# A minibinder against a Moritella hemerythrin

An isoleucine with a glutamate one helical turn away marks the middle of this site on the hemerythrin HHE cation-binding protein of Moritella yayanosii. The structures and binding effects described here were computed, and however plausible, they remain predictions.

Target sequence: MDTIPSFMTAQHRHCDDSFIATESAVSASNWIQADSQWSIFTTDLDSHLQQEETILFPAFEQATGMTMGPTQVMRTEHAQMRQLIAEMTQALSAQNKDQFLGLSETLMILMQQHNMKEEQMLYPMTQTHLPDAAAVLEQVKAY

Starting binder, 65 residues: SLEAKLLKLPDPSEIPFLFDLFEDFERTRKHRSDKHQKRLDEVVKETLKSLRIFLRSIKEFFERQ

Folding the sequences together gives this model.
């Protein structure tokens, strides 16, 4: 049975896999594979961020009354991630290996720290404090 | 309980993973361009700020309970 922590954490690992595959392809100058894996990564990450911003975070904010709390920090970091991803997409389009791999180092840190806050604290909090966490998870999955 | 566990939230300086990560990036500095190093430094700085704000907001949530 999926919970908010187990389902959302598994999505993080899936995004990690395509991110790592993109880095490897870029390092080898395999631009076809890099384009393919980057498309998977950006699609999966965008879907994941949209599920959070549209379903999960609003449900938590409504249940707790905290609109300027931990979910606002996550939304701010989402904007930072999107900015880095846009820059990396441009570097990939230009086949600029050094620029892409340099930015990927930076994005990796941002994602790891972002995911840690969610996995260690925010996702467990949603499971505990949402009146019907299972119903919210089904809405997330349907998005 | 989860609440009791979360009320023991660590200070950012007590998270060994962040400390090890910073040491790894200092060790590899010579292999990184100045441009990428500046961008990395900016993001690391903002990440630490975000962590402190996040932990404060968690603490405030549980204090309201």
């Amino acid at each position: 049975m999926d919970t908010i922590p187990s389902f959302m954490t598994a999505q993080h690992r899936h995004c990690d896999d395509s991110f790592i595959a993109t880095e490897s392809a870029v390092s080898a100058s395999n631009w076809i594979q890099a384009d393919s894996q980057w498309s998977i990564f950006t699609t999966d990450l965008d879907s994941h961020l949209q599920q959070e911003e549209t379903i999960l975070f609003p449900a938590f904010e409504q249940a707790t009354g905290m609109t300027m709390g931990p979910t606002q920090v996550m939304r701010t970091e989402h904007a930072q991630m999107r900015q880095l991803i846009a820059e990396m997409t441009q570097a990939l389009s230009a086949q600029n290996k050094d620029q892409f791999l340099g930015l990927s180092e930076t994005l990796m840190i941002l994602m790891q720290q972002h995911n840690m806050k969610e996995e260690q604290m925010l996702y467990p909090m949603t499971q505990t404090h949402l009146p019907d966490a299972a119903a919210v998870l089904e809405q997330v999955k349907a998005y | 309980s989860l609440e009791a566990k979360l009320l023991k939230l660590p200070d950012p300086s007590e998270i060994p993973f962040l400390f090890d990560l910073f040491e790894d990036f200092e060790r590899t500095r010579k292999h990184r361009s100045d441009k990428h190093q500046k961008r990395l430094d900016e993001v690391v700085k903002e990440t630490l700020k975000s962590l402190r704000i996040f932990l404060r907001s968690i603490k405030e949530f549980f204090e309201r309970q």

The binder's third helix ran along the site, with its second helix beside the target's Ile109 and Glu105. Each round mutated the baseline, the best design so far. Mutated residues are always the binder's, and the partners they touch are the target's.

## Round 1: R39N, L51Y, F54Y

Arg39 formed a salt bridge with Glu87, Leu51 lay against Lys117, and Phe54 nestled among Pro70, Val73, Met74, Lys117 and Met121. These mutations likely made a far looser binder than the baseline. No reliable pose emerged, so I can only suspect that Tyr54's hydroxyl suited that greasy pocket poorly.

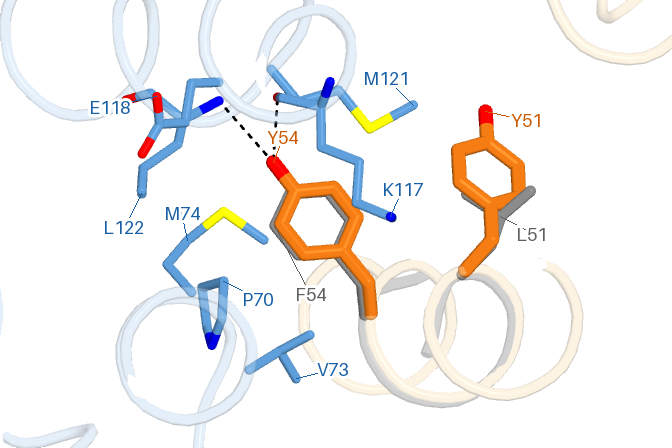
F54Y and L51Y near target Pro70, Met74, Lys117 and Met121, with old side chains gray, new ones orange and target residues blue. The close-ups each come from a single predicted structure, whose polar contacts are dashed; only those that persist from model to model count as bonds in the text.

## Round 2: H36T, I53K, F62M

His36 hydrogen-bonded to the Asp98 backbone and touched Gln99 and Gly102, while Ile53 met Val73 and Phe62 met Met125. In predicted binding, this was neither a gain nor a loss. Thr36 kept only Gly102, Lys53 grazed Val73, and Met62 lost contact. Those interactions may have been dispensable, or offset by new ones, including a hydrogen bond from binder Ser50 to target Glu77.

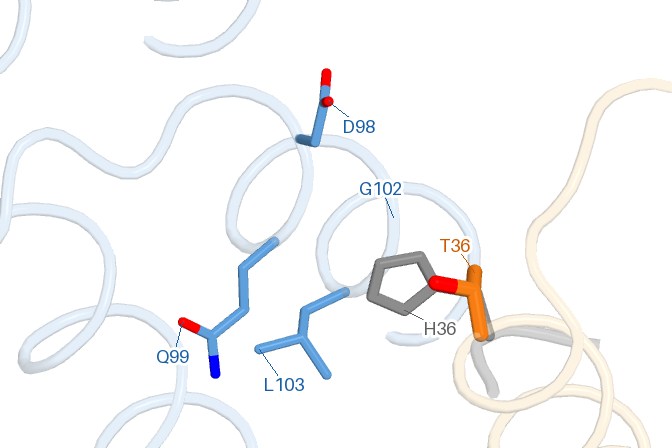
H36T beside target Asp98, Gln99 and Gly102.

## Round 3: P10S, L40E, F61Y

Pro10 had no lasting partner, Leu40 covered Thr106 and Ile109, and Phe61 sat among Thr64, Met66, Met125 and His129. Following these mutations, the modelled complex showed impaired binding. Tyr61 hydrogen-bonded to His129 but left Met125. Glu40 brought its negative charge close to Glu105, a plausible source of repulsion.

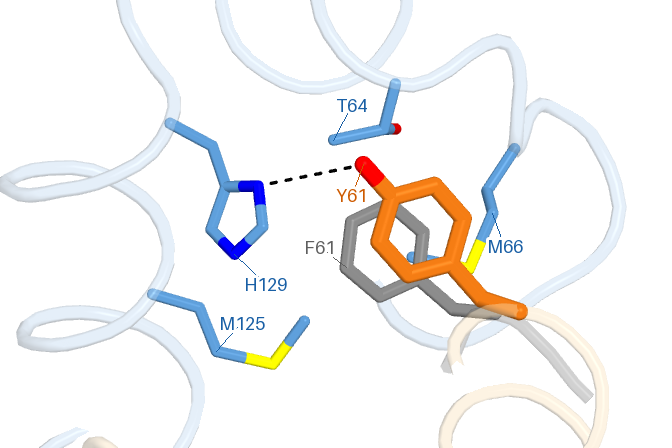
F61Y among target Thr64, Met66, Met125 and His129.

## Round 4: L9N, R39Y, F61W

Leu9 was off the interface, Arg39 paired with Glu87, and Phe61 occupied the patch around Met66. The result was likely a looser binder. Trp61 kept that patch and added a hydrogen bond to the Thr64 backbone. Tyr39 traded the salt bridge for packing on Leu84, Leu103 and Thr106, and binder His36 lost its backbone hydrogen bond, losses that may have outweighed the gains.

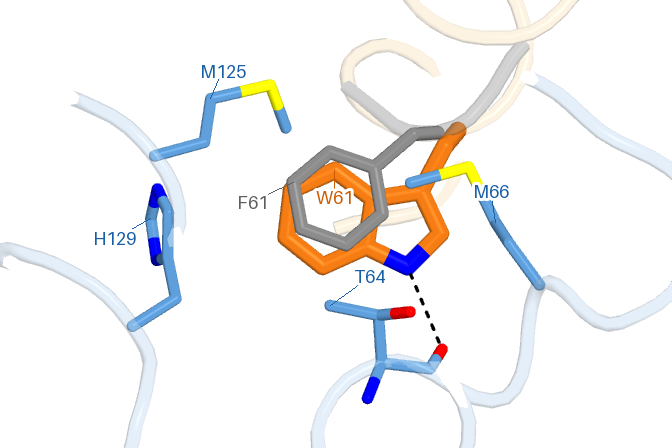
F61W with target Thr64, Met66, Met125 and His129.

## Round 5: L40V, S57R, I58L

Leu40 rested on Thr106 and Ile109, Ser57 on Gly69 and Pro70, and Ile58 on Pro70 and Met125. For predicted binding, this was a step backward. Arg57 hydrogen-bonded to the Met68 and Gly69 backbone, and Leu58 added Met121, but the shorter Val40 scarcely reached the target. Thinner packing over Ile109, which binder Leu21 also left, may have been the cost.

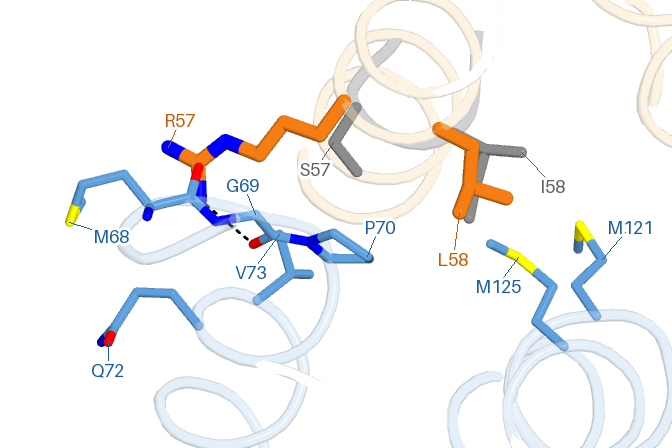
S57R and I58L near target Met68, Gly69, Pro70 and Met121.

## Round 6: R39S, E46K, F54L

Arg39 held Glu87, Glu46 brushed Gln80, and Phe54 filled the pocket by Met74. Afterward, the complex showed severely impaired binding in the prediction. There was no trustworthy pose to inspect. As in round 1, positions 39 and 54 had changed together, so their effects could not be separated.

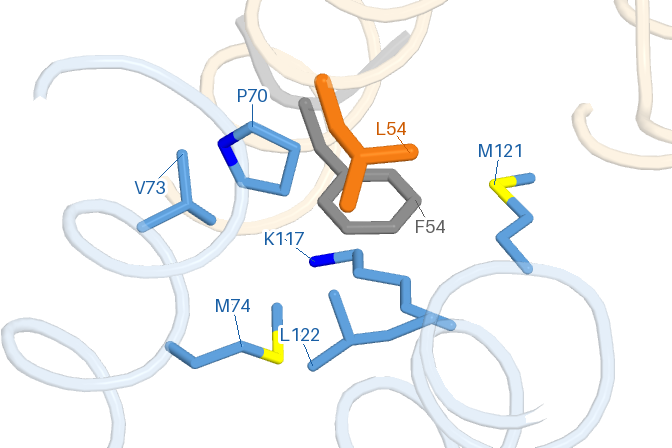
F54L among target Pro70, Val73, Met74 and Met121.

## Round 7: L18F, R39M, V43K

Leu18 touched Gln113, Arg39 bridged to Glu87, and Val43 sat on Thr106. The binder likely became neither tighter nor looser. Phe18 kept Gln113, Met39 settled on Leu103, and Lys43 reached both Thr106 and Ile109. The salt bridge was therefore not indispensable, perhaps because fresh packing compensated.

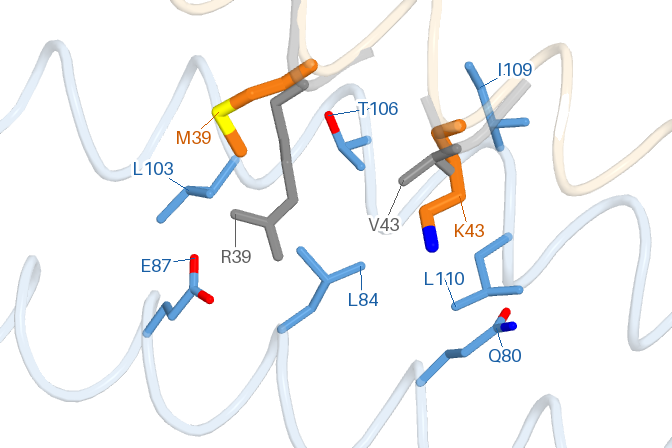
V43K and R39M near target Glu87, Leu103, Thr106 and Ile109.

## Round 8: L18K, K35A, R39G

Leu18 leaned on Gln113, Lys35 skimmed Gln99, and Arg39 paired with Glu87. In computed binding, the trio fell behind the baseline. None of the replacements held the target, and the binder shifted. Glycine offered nothing in place of the salt bridge and may also have loosened the helix.

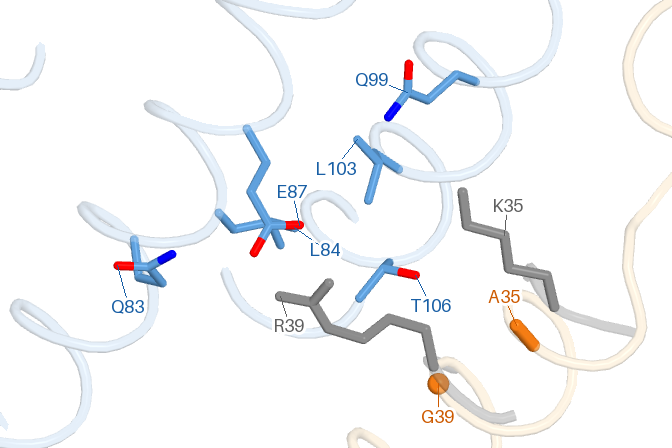
R39G and K35A facing target Leu84, Glu87 and Gln99.

## Round 9: F17N, L21F, I53M

Phe17 contacted Gln113, Leu21 contacted Ile109, and Ile53 contacted Val73. With these mutations, modelled binding was essentially unchanged. Asn17 and Phe21 lost their partners and Met53 only brushed Val73, although binder Phe22 picked up Gln113. The second helix apparently contributed little through these positions at this stage.

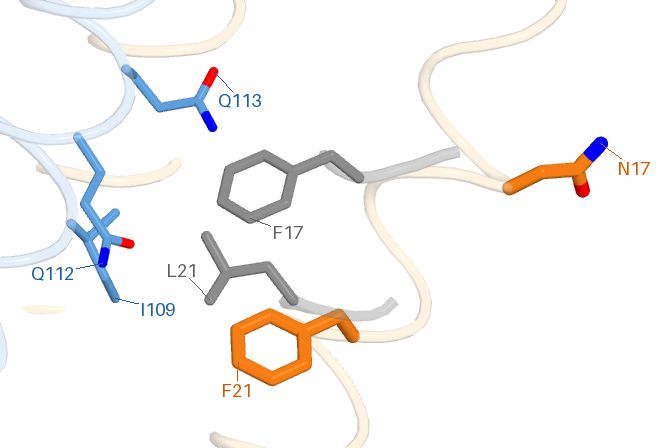
L21F and F17N near target Ile109, Gln112 and Gln113.

## Round 10: D24L, R32Q, F61W

Asp24 had no steady partner, Arg32 formed a salt bridge with Glu105, and Phe61 lay between Met66 and Met125. These mutations likely made a tighter binder, which became the baseline. Leu24 packed against Ile109 and Gln112, Gln32 hydrogen-bonded to Glu105 and the Gly102 backbone, and Trp61 again bonded to the Thr64 backbone. Covering an exposed isoleucine with leucine is an attractive explanation, though no mutation was isolated. F61W had also appeared in round 4, so it did not guarantee a gain.

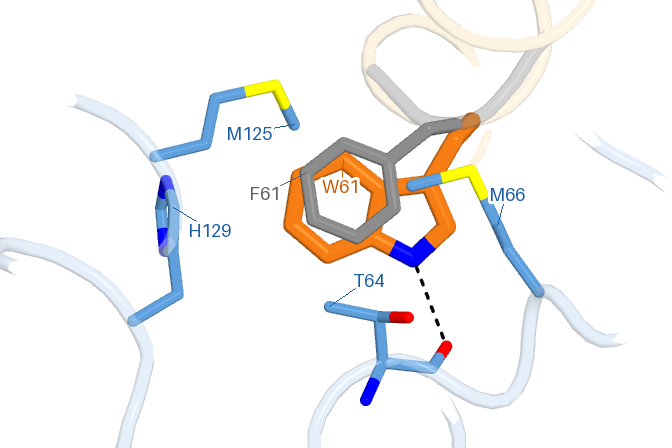
F61W beside target Thr64, Met66, Met125 and His129.

## Round 11: F25Q, R39G, I53K

Phe25 now only grazed Ile109, Arg39 touched Leu84 as well as Glu87, and Ile53 met Val73. Predicted binding took a step backward. Lys53 kept Val73, but Gln25 and Gly39 made no lasting contact, and binder Gln32 lost its hydrogen bonds. Emptying position 39 again looked costly.

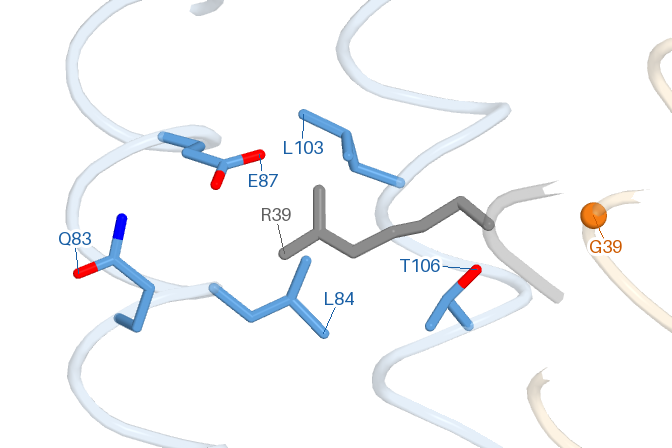
R39G opposite target Leu84, Glu87 and Thr106.

## Round 12: D20S, L51V, F62M

Asp20 lay against Met116, Leu51 against Lys117, and Phe62 against Met125. Following these mutations, the modelled complex showed improved binding, and all three were carried forward. Ser20 hydrogen-bonded to Gln113, as binder Ser50 did to Glu77, while Val51 and Met62 largely withdrew. Removing a carboxylate from beside a methionine may have helped, along with the new bonds.

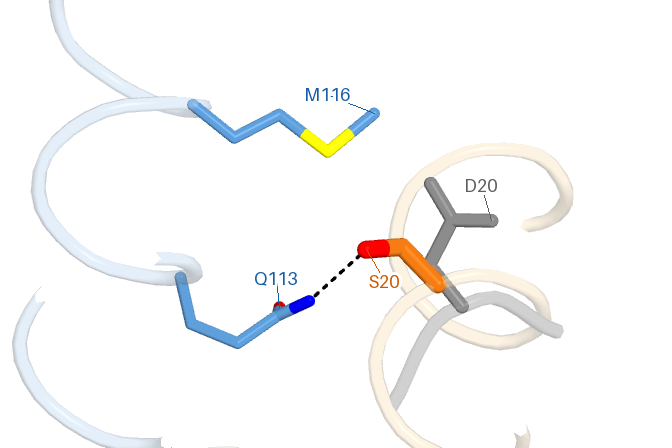
D20S near target Gln113 and Met116.

## Round 13: L24K, H36R, L55I

Leu24 now spanned Met108, Ile109 and Gln112, His36 bonded to the Asp98 backbone, and Leu55 touched Met121. This combination likely loosened binding. Arg36 and Ile55 preserved those interactions, but Lys24 kept only Gln112, and binder Ser20 lost its hydrogen bond. A charged side chain was probably poor cover for the hydrophobic patch.

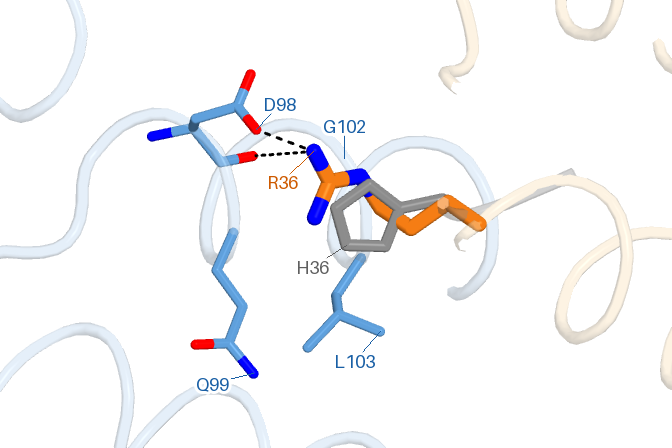
H36R alongside target Asp98, Gln99 and Gly102.

## Round 14: L24Y, L40E, V44K

Leu24 covered the Ile109 patch, Leu40 lightly touched Thr106 and Ile109, and Val44 had no regular partner. In predicted binding, this was a large step backward. Tyr24 retained the leucine's partners and Lys44 reached Ile109, but Glu40 again approached Glu105. Binder Gln32 and His36 lost their bonds to the target backbone nearby, consistent with local repulsion.

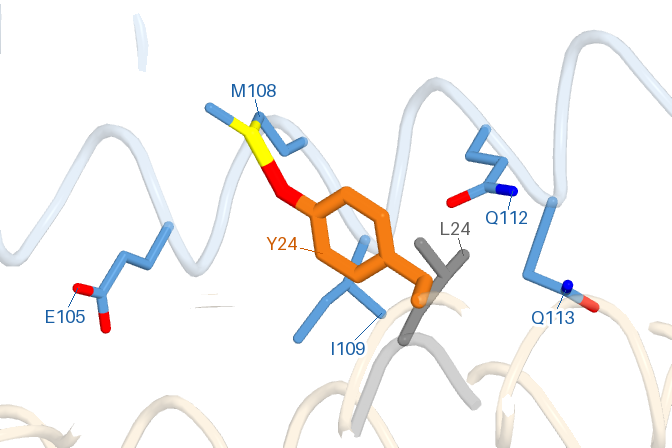
L24Y over target Met108, Ile109 and Gln112.

## Round 15: L21V, T28H, E46Y

Leu21 rested on Gln113, Thr28 on Glu105 and Ile109, and Glu46 just reached Gln80. The mutated complex showed weaker computed binding. Yet Val21 kept Gln113, His28 added Met108, and Tyr46 hydrogen-bonded to Glu77. Those contacts do not explain the decline, though hydrogen bonds lost by binder Phe17 and Gln32 might.

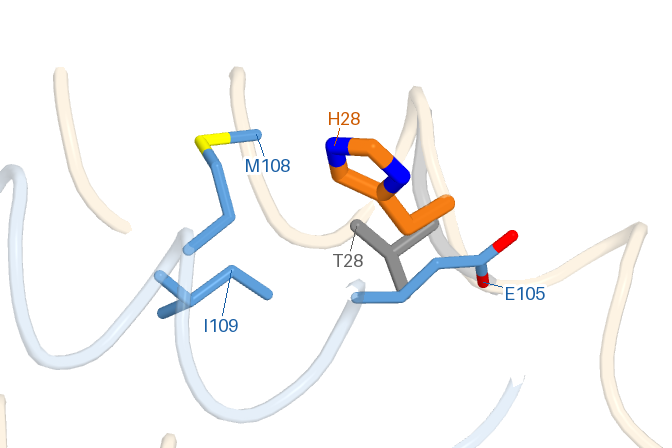
T28H facing target Glu105, Met108 and Ile109.

## Round 16: F17D, L24T, R27T

Phe17 now packed on Met116 and Lys117, its backbone bonded to Gln113. Leu24 held the Ile109 patch, and Arg27 was free of the target. The outcome was likely a much looser binder. None of the new residues made steady contact, and the pose moved. Replacing both hydrophobic side chains with small polar ones probably unseated the second helix.

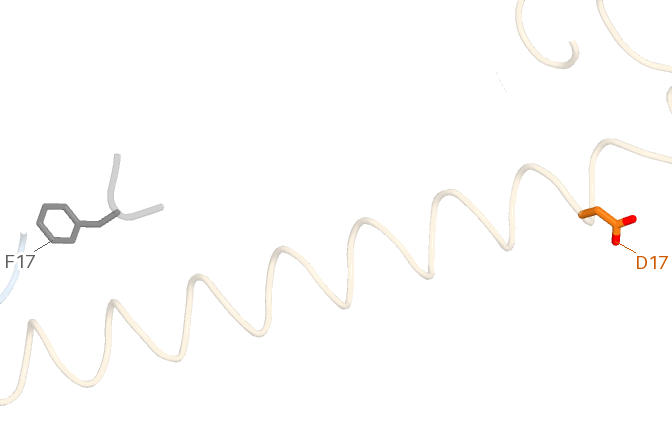
F17D, with the old binder laid onto the new pose and no target residue near enough to draw.

## Round 17: L21F, L24A, F54H

Leu21 met Gln113, Leu24 lay over Met108, Ile109 and Gln112, and Phe54 sat in its pocket. For predicted binding, this was a major setback. Phe21 kept its partner, but Ala24 was too short to pack well, and the more polar His54 lost Met121. Both hydrophobic anchors were plausibly weakened at once.

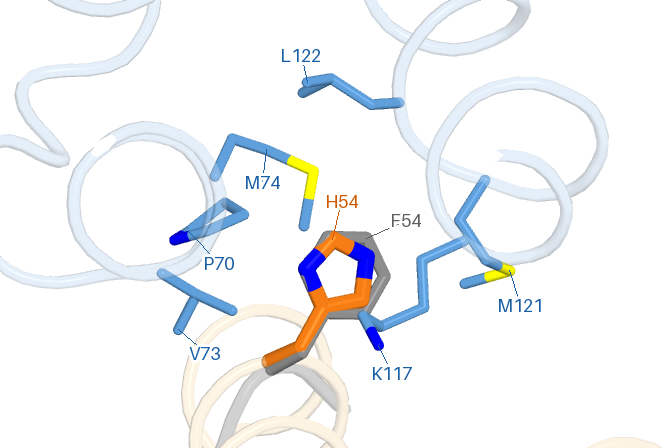
F54H among target Pro70, Val73, Met74, Lys117 and Met121.

## Round 18: P16F, L40E, V44M

Pro16 brushed Met116, Leu40 skimmed Thr106 and Ile109, and Val44 stood clear. After these mutations, modelled binding was badly impaired. Phe16 packed on Met116 and Met44 on Ile109, while binder Phe17 lost its backbone hydrogen bond. Glu40 was once more near Glu105, making charge repulsion the common suspect in every round that included it.

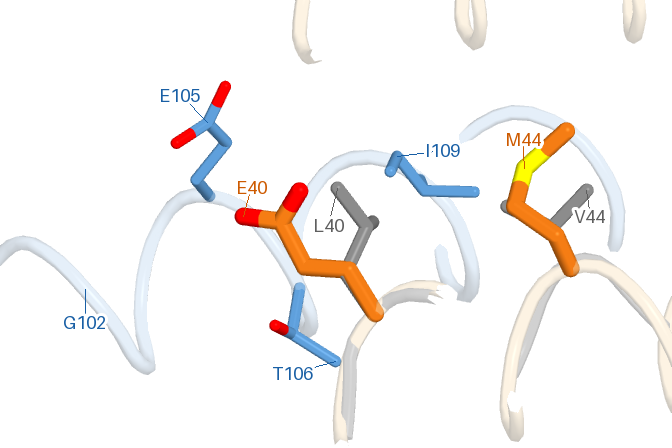
L40E and V44M near target Glu105, Thr106 and Ile109.

## Round 19: L24H, K35I, I58V

Leu24 covered Met108, Ile109 and Gln112, Lys35 grazed Gln99, and Ile58 touched Pro70, Met121 and Met125. These mutations likely made a looser binder. Val58 kept its partners and Ile35 had none. His24 hydrogen-bonded to Gln112 but left Met108, and binder Ser20 lost its bond to Gln113. The polar ring seemed a poor substitute for leucine's packing.

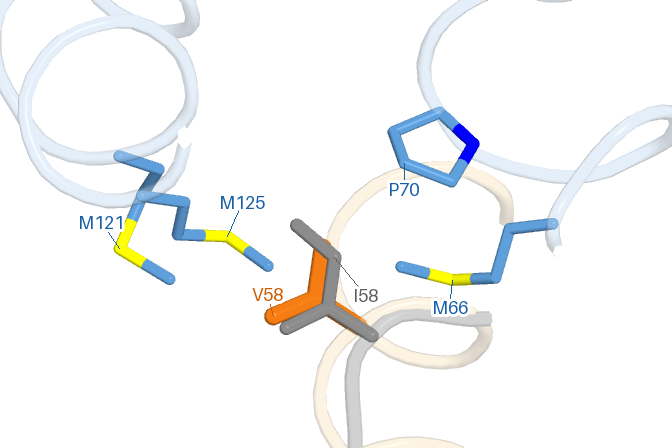
I58V beside target Pro70, Met121 and Met125.

## What the predictions favor

The best design came from round 12 and carried D20S, D24L, R32Q, L51V, F61W and F62M. It was predicted to bind far better than the start, with a confidently modelled interface.

Final binder: SLEAKLLKLPDPSEIPFLFSLFELFERTRKHQSDKHQKRLDEVVKETLKSVRIFLRSIKEWMERQ

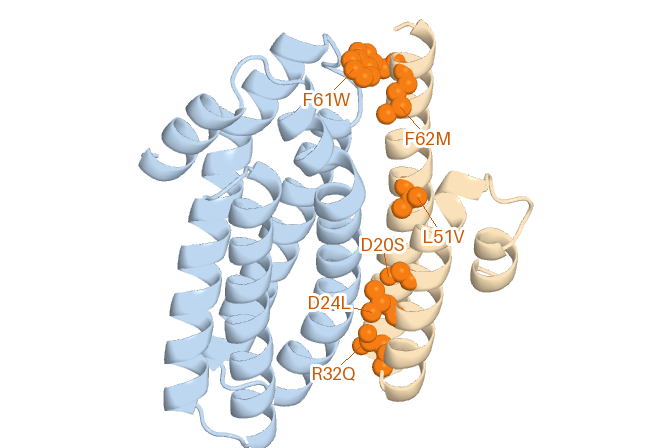
The final complex, with the target pale blue, the binder pale orange and side chains that differ from the start as orange spheres.

Because mutations came in groups, the preferences at single positions are inferences. The predictions favored leucine at binder position 24, over target Met108, Ile109 and Gln112, and phenylalanine at 54, in the pocket lined by Pro70, Val73, Met74, Lys117 and Met121. Every round that replaced either fared worse. Binder Ile58 and Trp61 extended the hydrophobic cover toward target Met125 and Met66, while Phe17 covered Met116.

Around that packing, the models favored neutral hydrogen-bonding side chains: binder Ser20 to target Gln113, Gln32 to the Gly102 backbone, His36 to the Asp98 backbone, and Ser50 to Glu77. Binder position 39 suited a long, flexible side chain, either arginine reaching target Glu87 or, in one combination, methionine. Binder positions 53 and 62 appeared tolerant.

The predictions argued against glutamate at binder position 40 beside target Glu105, small residues at 39, and shorter or more polar residues at 24 and 54. Extra contacts elsewhere did not make up for those changes.